A tyrosine on a helix sits at the center of this binding site, surrounded by hydrophobic side chains, a pair of aspartates and a proline-rich loop. The target is a winged helix-turn-helix domain-containing protein from Actinomycetes, and the binder is a nanobody. Every complex described here is a computed model, and every outcome is a prediction rather than a measurement.

Target sequence: MLPENDDDDVGPHPDIRPGAPTPLYEQVADLIEARVRAGELKVESRLPAERDLRDYYGVAYVTIRRAMEILRERGTVQTVHGRGTFVVRMPRSK

Starting nanobody: QVQLVESGGGLVQPGRSLRLSCAASGYSSSFHVMAWYRQAPGKQRELVASILDGIMTYYADSVKGRFTISRDNGKNTVYLQMNSLKPEDTAVYYCNVRGSKYWGQGTQVTVSS

Predicted structure:
């Protein structure tokens, strides 16, 4: 296991806007869907693990977990116990 | 306990290309988020590009369209292809594993006539 890093050293991913009215977990969900629409994340592919998405976006783990809940509620992803979270539908445009 | 070794820097003329490599090793056998930062004299270190598992990428606006981050599938090696280099790209380039305080020694890139 890598030593825990202080996220303040590098800050969140530049596309994250902490001062915006949109909650961070919704921002993360929207960014993930944008990557699906752009073809970077393929329908029927497995999403990166939540731990890795946390490290990539530089946000709290609970923010990522709640973003996944939003994505599941939207029908964009489906979590399969023991196998991970998969993109299951192309999200509609924002 | 994590070691990061950057290589591939050098002195080049404007408009030329360089390819940087970073090998990560140590306690953990797997590094999913890897990034390139750079620091020019008198400036703060800035994020240049990052990659998650060869799938999700990010580029600073100043390098979009000119730099490409990539990695071998499932490997702890990340690359930065730097095309159309400009004098303002002159810096020490550092590789970093996101979520880690570990940094490599850096590799110098100098773009000058």

Numbering runs sequentially along each chain, without an antibody scheme, and residues belong to the binder unless marked as the target's. The central tyrosine is target Y56. At the start, V33 in CDR1 and L52 and M56 in CDR2 lie against it, while Y58 and the framework residues Y37 and L47 meet the target loop. Each variant is built on, and compared with, the best design so far, called the template.

Problem 1. Y27 in CDR1 has no lasting contact with the target, while T57 in CDR2 makes backbone hydrogen bonds to target R35, E40 and Y56. What does Y27V+T57S do?

Solution. Predicted binding is about the same, and the template stays. V27 also makes no lasting contact. S57 keeps the bonds to target R35 and Y56, though not E40. Bonds made through the backbone probably depend little on threonine's methyl group.

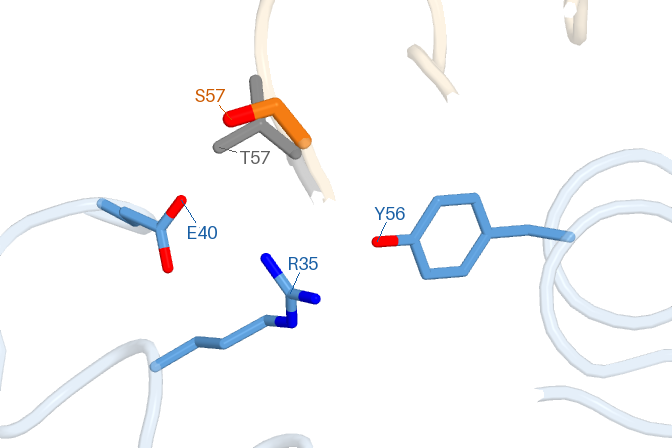
T57S beside target R35, E40 and Y56, with the old side chain in gray, the new one in orange and target residues in blue. Only one of the repeated predictions is pictured each time, with dashes for its possible hydrogen bonds; some don't hold up in repeat predictions, and the text doesn't count them.

Problem 2. Y27F removes only the hydroxyl from Y27, which has no steady partner on the target. Does predicted binding change?

Solution. It is essentially unchanged, so Y27 remains. F27 finds no partner either, suggesting that this position lies outside the interface.

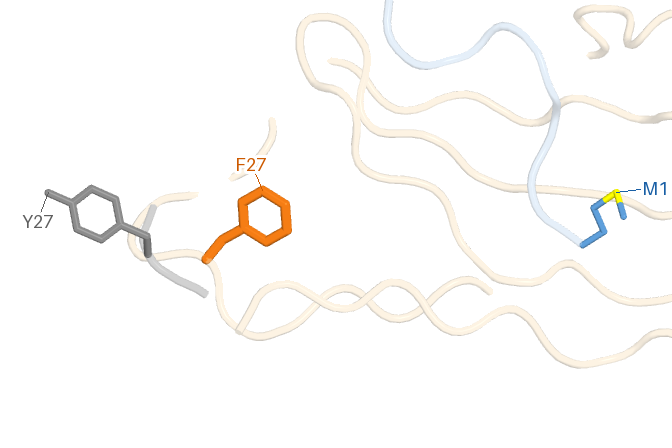
Y27F, shown with target M1.

Problem 3. S100 in CDR3 makes no consistent target contact. What follows from S100H?

Solution. Predicted binding is stronger, and this variant becomes the template. H100 only grazes target D7, but its neighbor K101 now rests against that aspartate. The gain may come from settling CDR3 beside the target's acidic N-terminal stretch.

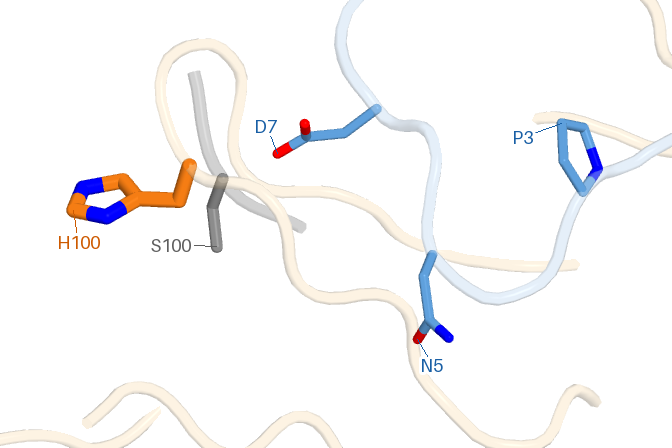
S100H with target P3, N5 and D7.

Problem 4. L52 lies against target P48, D52, L53 and Y56, and the T57 backbone bonds to target R35, E40 and Y56. How does L52S+T57S fare?

Solution. Predicted binding is far weaker, and the template is kept. The variant has no reliable modeled placement, so its contacts cannot be read. Since T57S was tolerated earlier, suspicion falls on L52S: a small polar serine would leave a largely hydrophobic patch uncovered.

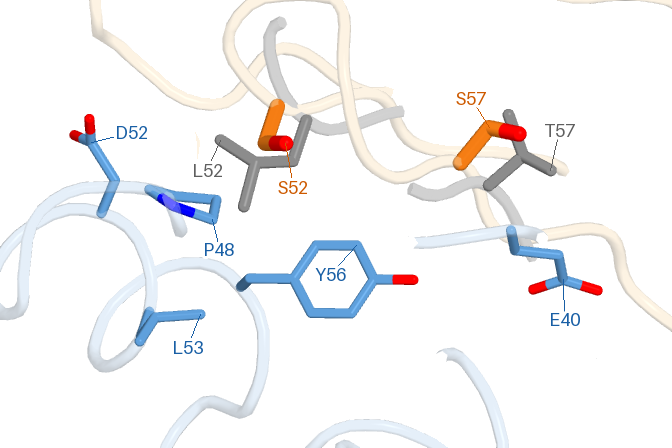
L52S+T57S with target E40, P48, D52, L53 and Y56.

Problem 5. L52 covers that same patch, while R98 in CDR3 bonds to the backbone of target G11 and leans on target D55. What is the effect of L52I+R98I?

Solution. The pair makes predicted binding much weaker and is dropped. I52 still meets target P48, D52 and Y56 but misses L53. I98 stays against target D55 but cannot form the side-chain hydrogen bond. Isoleucine's branching near the backbone may fit position 52 poorly, although losing the arginine could matter as much.

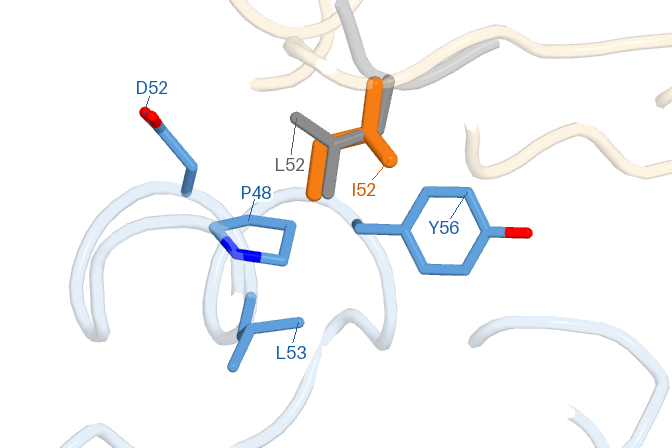
L52I with target P48, D52, L53 and Y56.

Problem 6. D53 in CDR2 sits close to another negative charge, target D52. What happens when D53R reverses the binder's charge?

Solution. Predicted binding stays about level, and D53 is retained. R53 forms a salt bridge with target D52, and hydrogen bonds appear from H32 to target D52 and from T57 to target E40. Meanwhile, R98 loses its packing against target D55. These changes may offset each other, or the salt bridge may barely repay the cost of shedding water.

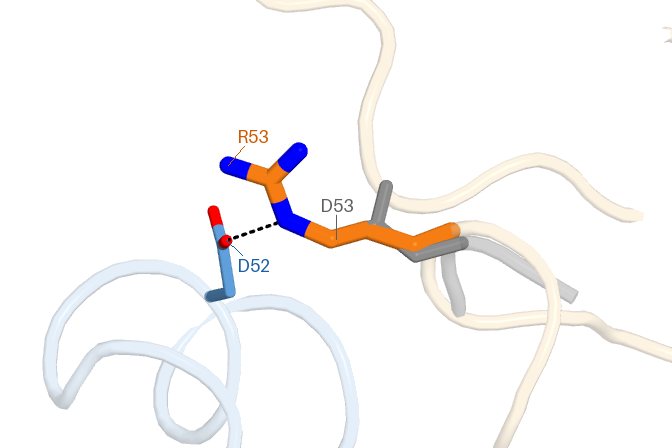
D53R with target D52.

Problem 7. S50 in CDR2 just brushes target Y56, and M56 reaches across target R35, L41, P48, L53, Y56 and Y57. How does S50F+M56V compare?

Solution. Its predicted binding is far weaker, so neither mutation is kept. F50 meets target H13, P14 and Y56, but V56 reaches only target R35, L41 and Y56. T57 loses its backbone bond to target R35, and framework W103 leaves target V10, though new contacts form with target E40 and Y56. Valine may be too short, phenylalanine may crowd its neighbors, or both.

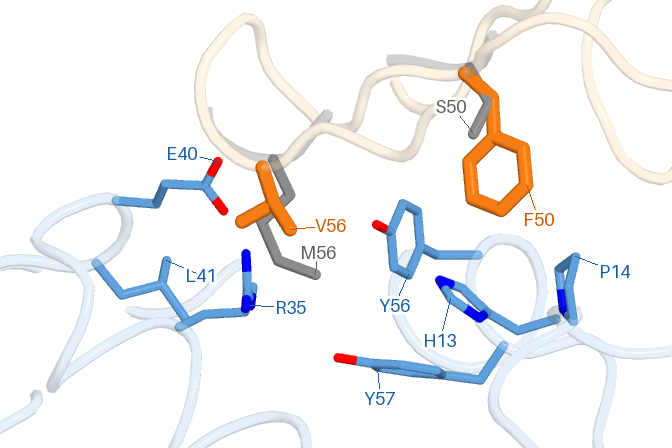
S50F+M56V with target H13, P14, R35, E40, L41, Y56 and Y57.

Problem 8. In the template, V33 rests on target D55 and Y56. V33T exchanges a methyl for a hydroxyl. What results?

Solution. Predicted binding is weaker, and valine stays. T33 touches only target Y56, and K101 leaves target D7, although H32 gains a hydrogen bond to target D52. Because the shape is nearly preserved, the likely cost is added polarity beside the aromatic ring.

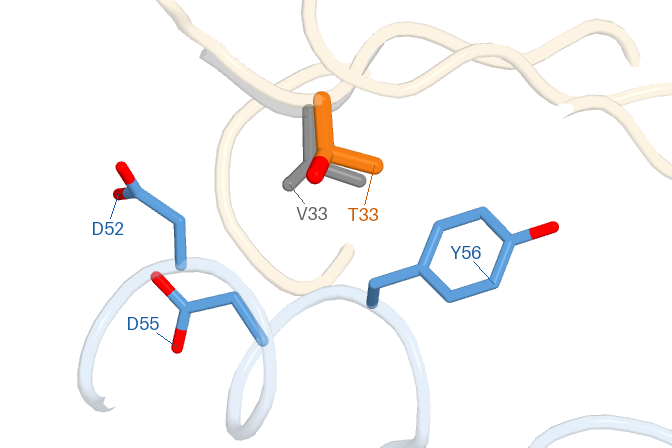
V33T with target D52, D55 and Y56.

Problem 9. S50 lightly touches target Y56, while Y58 in CDR2 lies on target H13 and P14. What does S50N+Y58V bring?

Solution. It brings weaker predicted binding and is set aside. N50 contacts target Y56 and bonds to its backbone, and V58 still meets target H13 and P14. However, T57 loses its backbone bond to target E40, and K101 leaves target D7. Valine probably covers the loop less fully than a ring does, but the mutations cannot be judged separately.

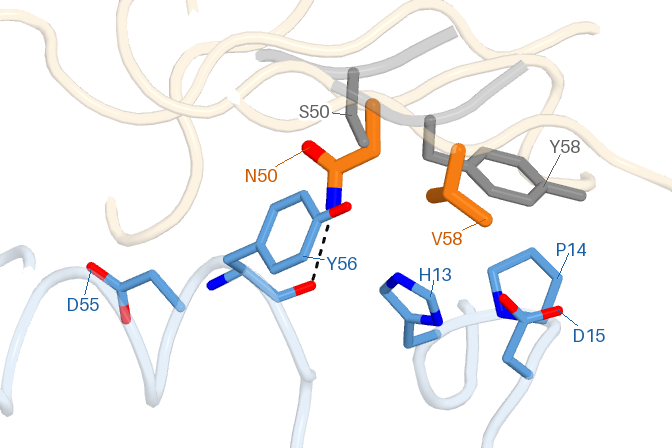
S50N+Y58V with target H13, P14, D15, D55 and Y56.

Problem 10. Again S50 borders target Y56, and Y58 covers target H13 and P14. What about S50E+Y58G?

Solution. Predicted binding becomes much weaker, leaving the template in place. E50 lies against target H13 and Y56. G58 makes a backbone bond to target Y56 but has no side chain to cover the loop, and D61 approaches the like charge of target D15. Losing the ring and partly burying a carboxylate are both plausible costs.

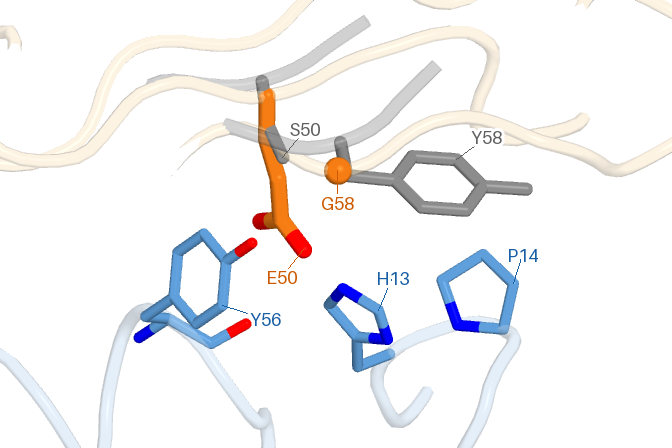
S50E+Y58G with target H13, P14 and Y56.

Problem 11. In CDR3, G99 scarcely reaches target D55, and H100 grazes target D7. How does G99R+H100G perform?

Solution. Predicted binding is stronger, and both mutations enter the template. R99 lies along target V10, P12 and G58 and bonds to the backbone of target G11, P12 and Y56. G100 skims target D8 and V10. Target D8 gains a salt bridge with R45 and a hydrogen bond with W103, while R98 releases target G11 and K101 leaves target D7. Arginine's reach and hydrogen-bond donors offer a likely explanation, though glycine's flexibility may contribute.

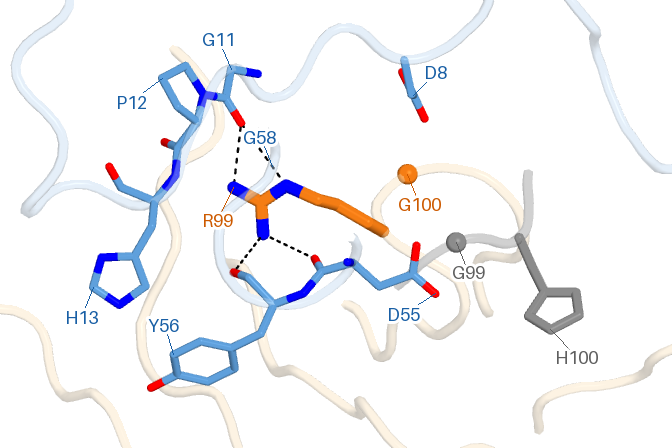
G99R+H100G with target D8, G11, P12, H13, D55, Y56 and G58, the old binder overlaid on the new pose.

Problem 12. S50 makes marginal contact with target Y56, and G54, also in CDR2, has no steady partner. What comes of S50V+G54N?

Solution. This variant has stronger predicted binding and takes over as the template. V50 sits against target Y56, while N54 makes no lasting contact. L52 gains contact with target L53, and R98 nears the like charge of target R54. The R45 salt bridge goes, as do M56's contact with target P48 and a backbone bond from Y58 to target Y56. A compact hydrophobic group beside the tyrosine plausibly helps, but an effect of N54 on loop shape cannot be excluded.

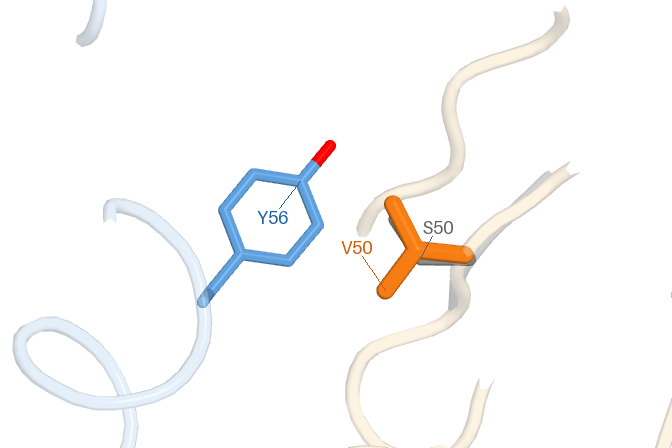
S50V with target Y56.

Problem 13. Y58 still rests on target H13 and P14. What does Y58I do on its own?

Solution. Predicted binding is far weaker, so tyrosine is retained. The binder shifts, placing I58 against target R35 and Y56. New contacts include a salt bridge from K64 to target E40, but L47 leaves target P14, V33 leaves target D55 and M56 leaves target L53. The broad ring apparently helps seat the binder on the loop, consistent with the valine and glycine variants.

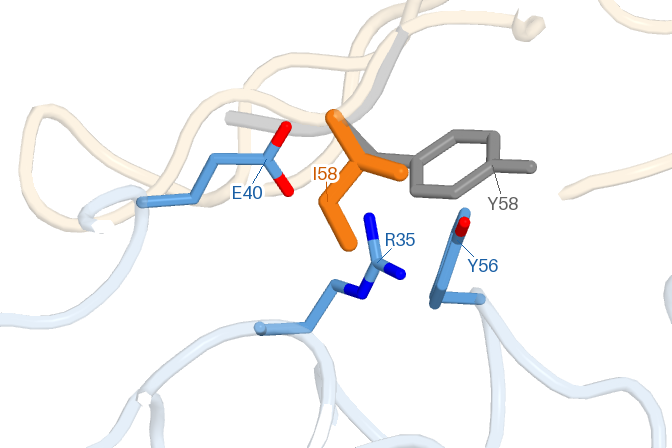
Y58I with target R35, E40 and Y56, the old binder overlaid on the new pose.

Problem 14. L52 contacts target P48, D52, L53 and Y56, while I55 in CDR2 only skirts target E40, L41 and P48. How does L52W+I55R fare?

Solution. The result is much weaker predicted binding, and the template stands. No dependable pose emerges, so contacts cannot explain the loss. Tryptophan may be too bulky for leucine's place, though the new charge at position 55 could also interfere.

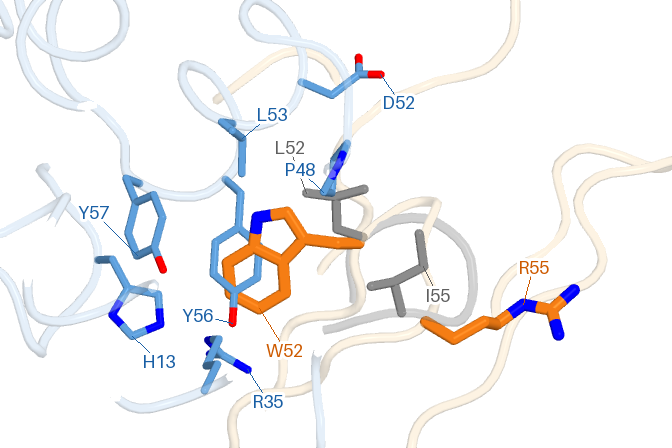
L52W+I55R overlaid on the earlier design's pose, with target H13, R35, P48, D52, L53, Y56 and Y57.

Problem 15. V33 touches target D55 and Y56, and the T57 backbone bonds to target R35, E40 and Y56. What is expected of V33D+T57S?

Solution. Predicted binding is weaker, and the variant is discarded. D33 loses target Y56 and puts its negative charge against target D55. S57 keeps only the bond to target R35, although R99 gains one to the backbone of target Y56. Given the earlier tolerance of T57S, aspartate is the likelier cause, in keeping with V33T.

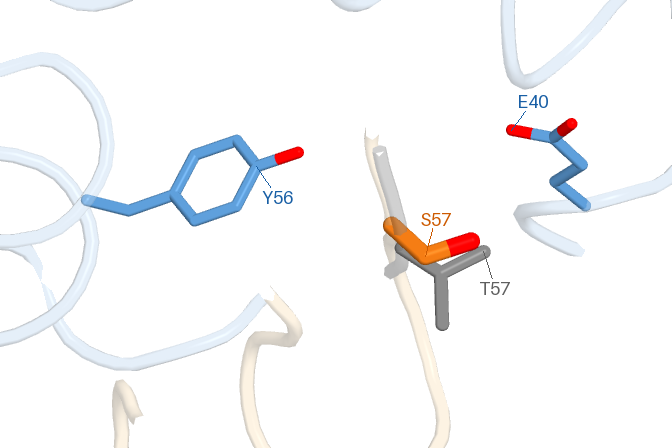
T57S with target E40 and Y56.

Problem 16. T57 makes those same backbone bonds. In the current template, R99 bonds to the backbone of target G11 and D55 and lies against target D55 and G58. What does T57K+R99E do?

Solution. It makes predicted binding weaker and is not carried forward. K57 keeps the backbone bonds to target R35 and Y56, but not E40. E99 loses arginine's hydrogen bonds and sits near target D52 and D55. Repulsion there is a reasonable explanation, though lysine's share is unknown.

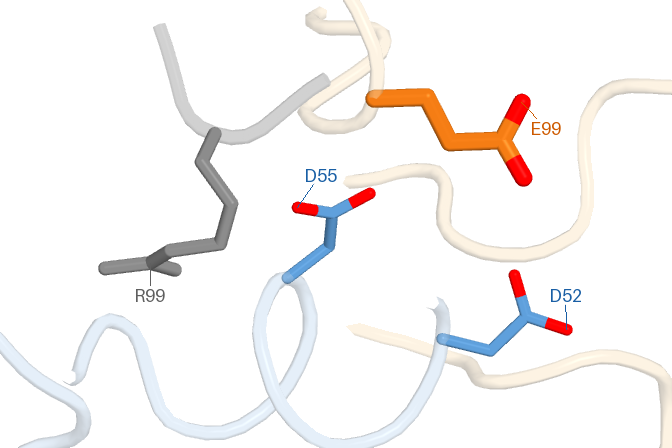
R99E with target D52 and D55, the old binder overlaid on the new pose.

Problem 17. V50 sits against target Y56, and L52 against target P48, D52, L53 and Y56. What follows from V50Y+L52F?

Solution. Predicted binding is far weaker, and the template is unchanged. The complex cannot be modeled with confidence. The added rings may overcrowd the space around target Y56, but neither can be blamed individually.

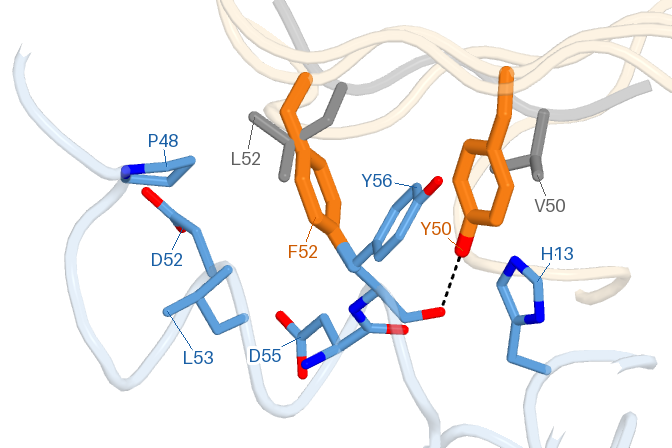
V50Y+L52F with target H13, P48, D52, L53, D55 and Y56.

The best design is therefore the variant from Problem 12, which differs from the start by S50V+G54N+G99R+S100G. Its predicted binding is far stronger than the starting nanobody's, and its interface is modeled with confidence.

Final sequence: QVQLVESGGGLVQPGRSLRLSCAASGYSSSFHVMAWYRQAPGKQRELVAVILDNIMTYYADSVKGRFTISRDNGKNTVYLQMNSLKPEDTAVYYCNVRRGKYWGQGTQVTVSS

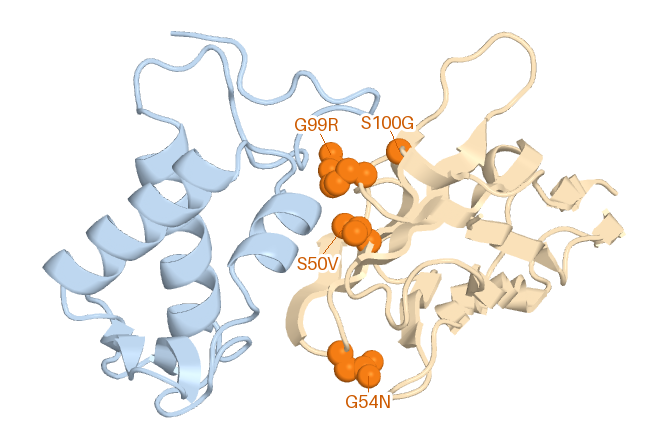
The whole final complex, with the target in pale blue, the binder in pale orange and side chains that differ from the start as orange spheres.

The predictions favor a binder that surrounds target Y56 with well-fitted aliphatic side chains: valine at 33 and 50, leucine at 52 and a long methionine at 56. They also favor tyrosine at 58, over target H13 and P14. Single mutations support V33 and Y58 directly, while the other preferences are inferred from paired changes. Position 57 works through its backbone and tolerated serine in the starting design. In CDR3, the favored arrangement is R98 pairing with target D55, R99 donating hydrogen bonds to the target backbone, and glycine at 100.

The substitutions tried at 27 and 53 make little predicted difference. What the models suggest avoiding is polarity at 33, acidic side chains at 33, 50 or 99, aromatic bulk at 50 or 52, any reshaping of L52, a shorter side chain at 56 and loss of the ring at 58.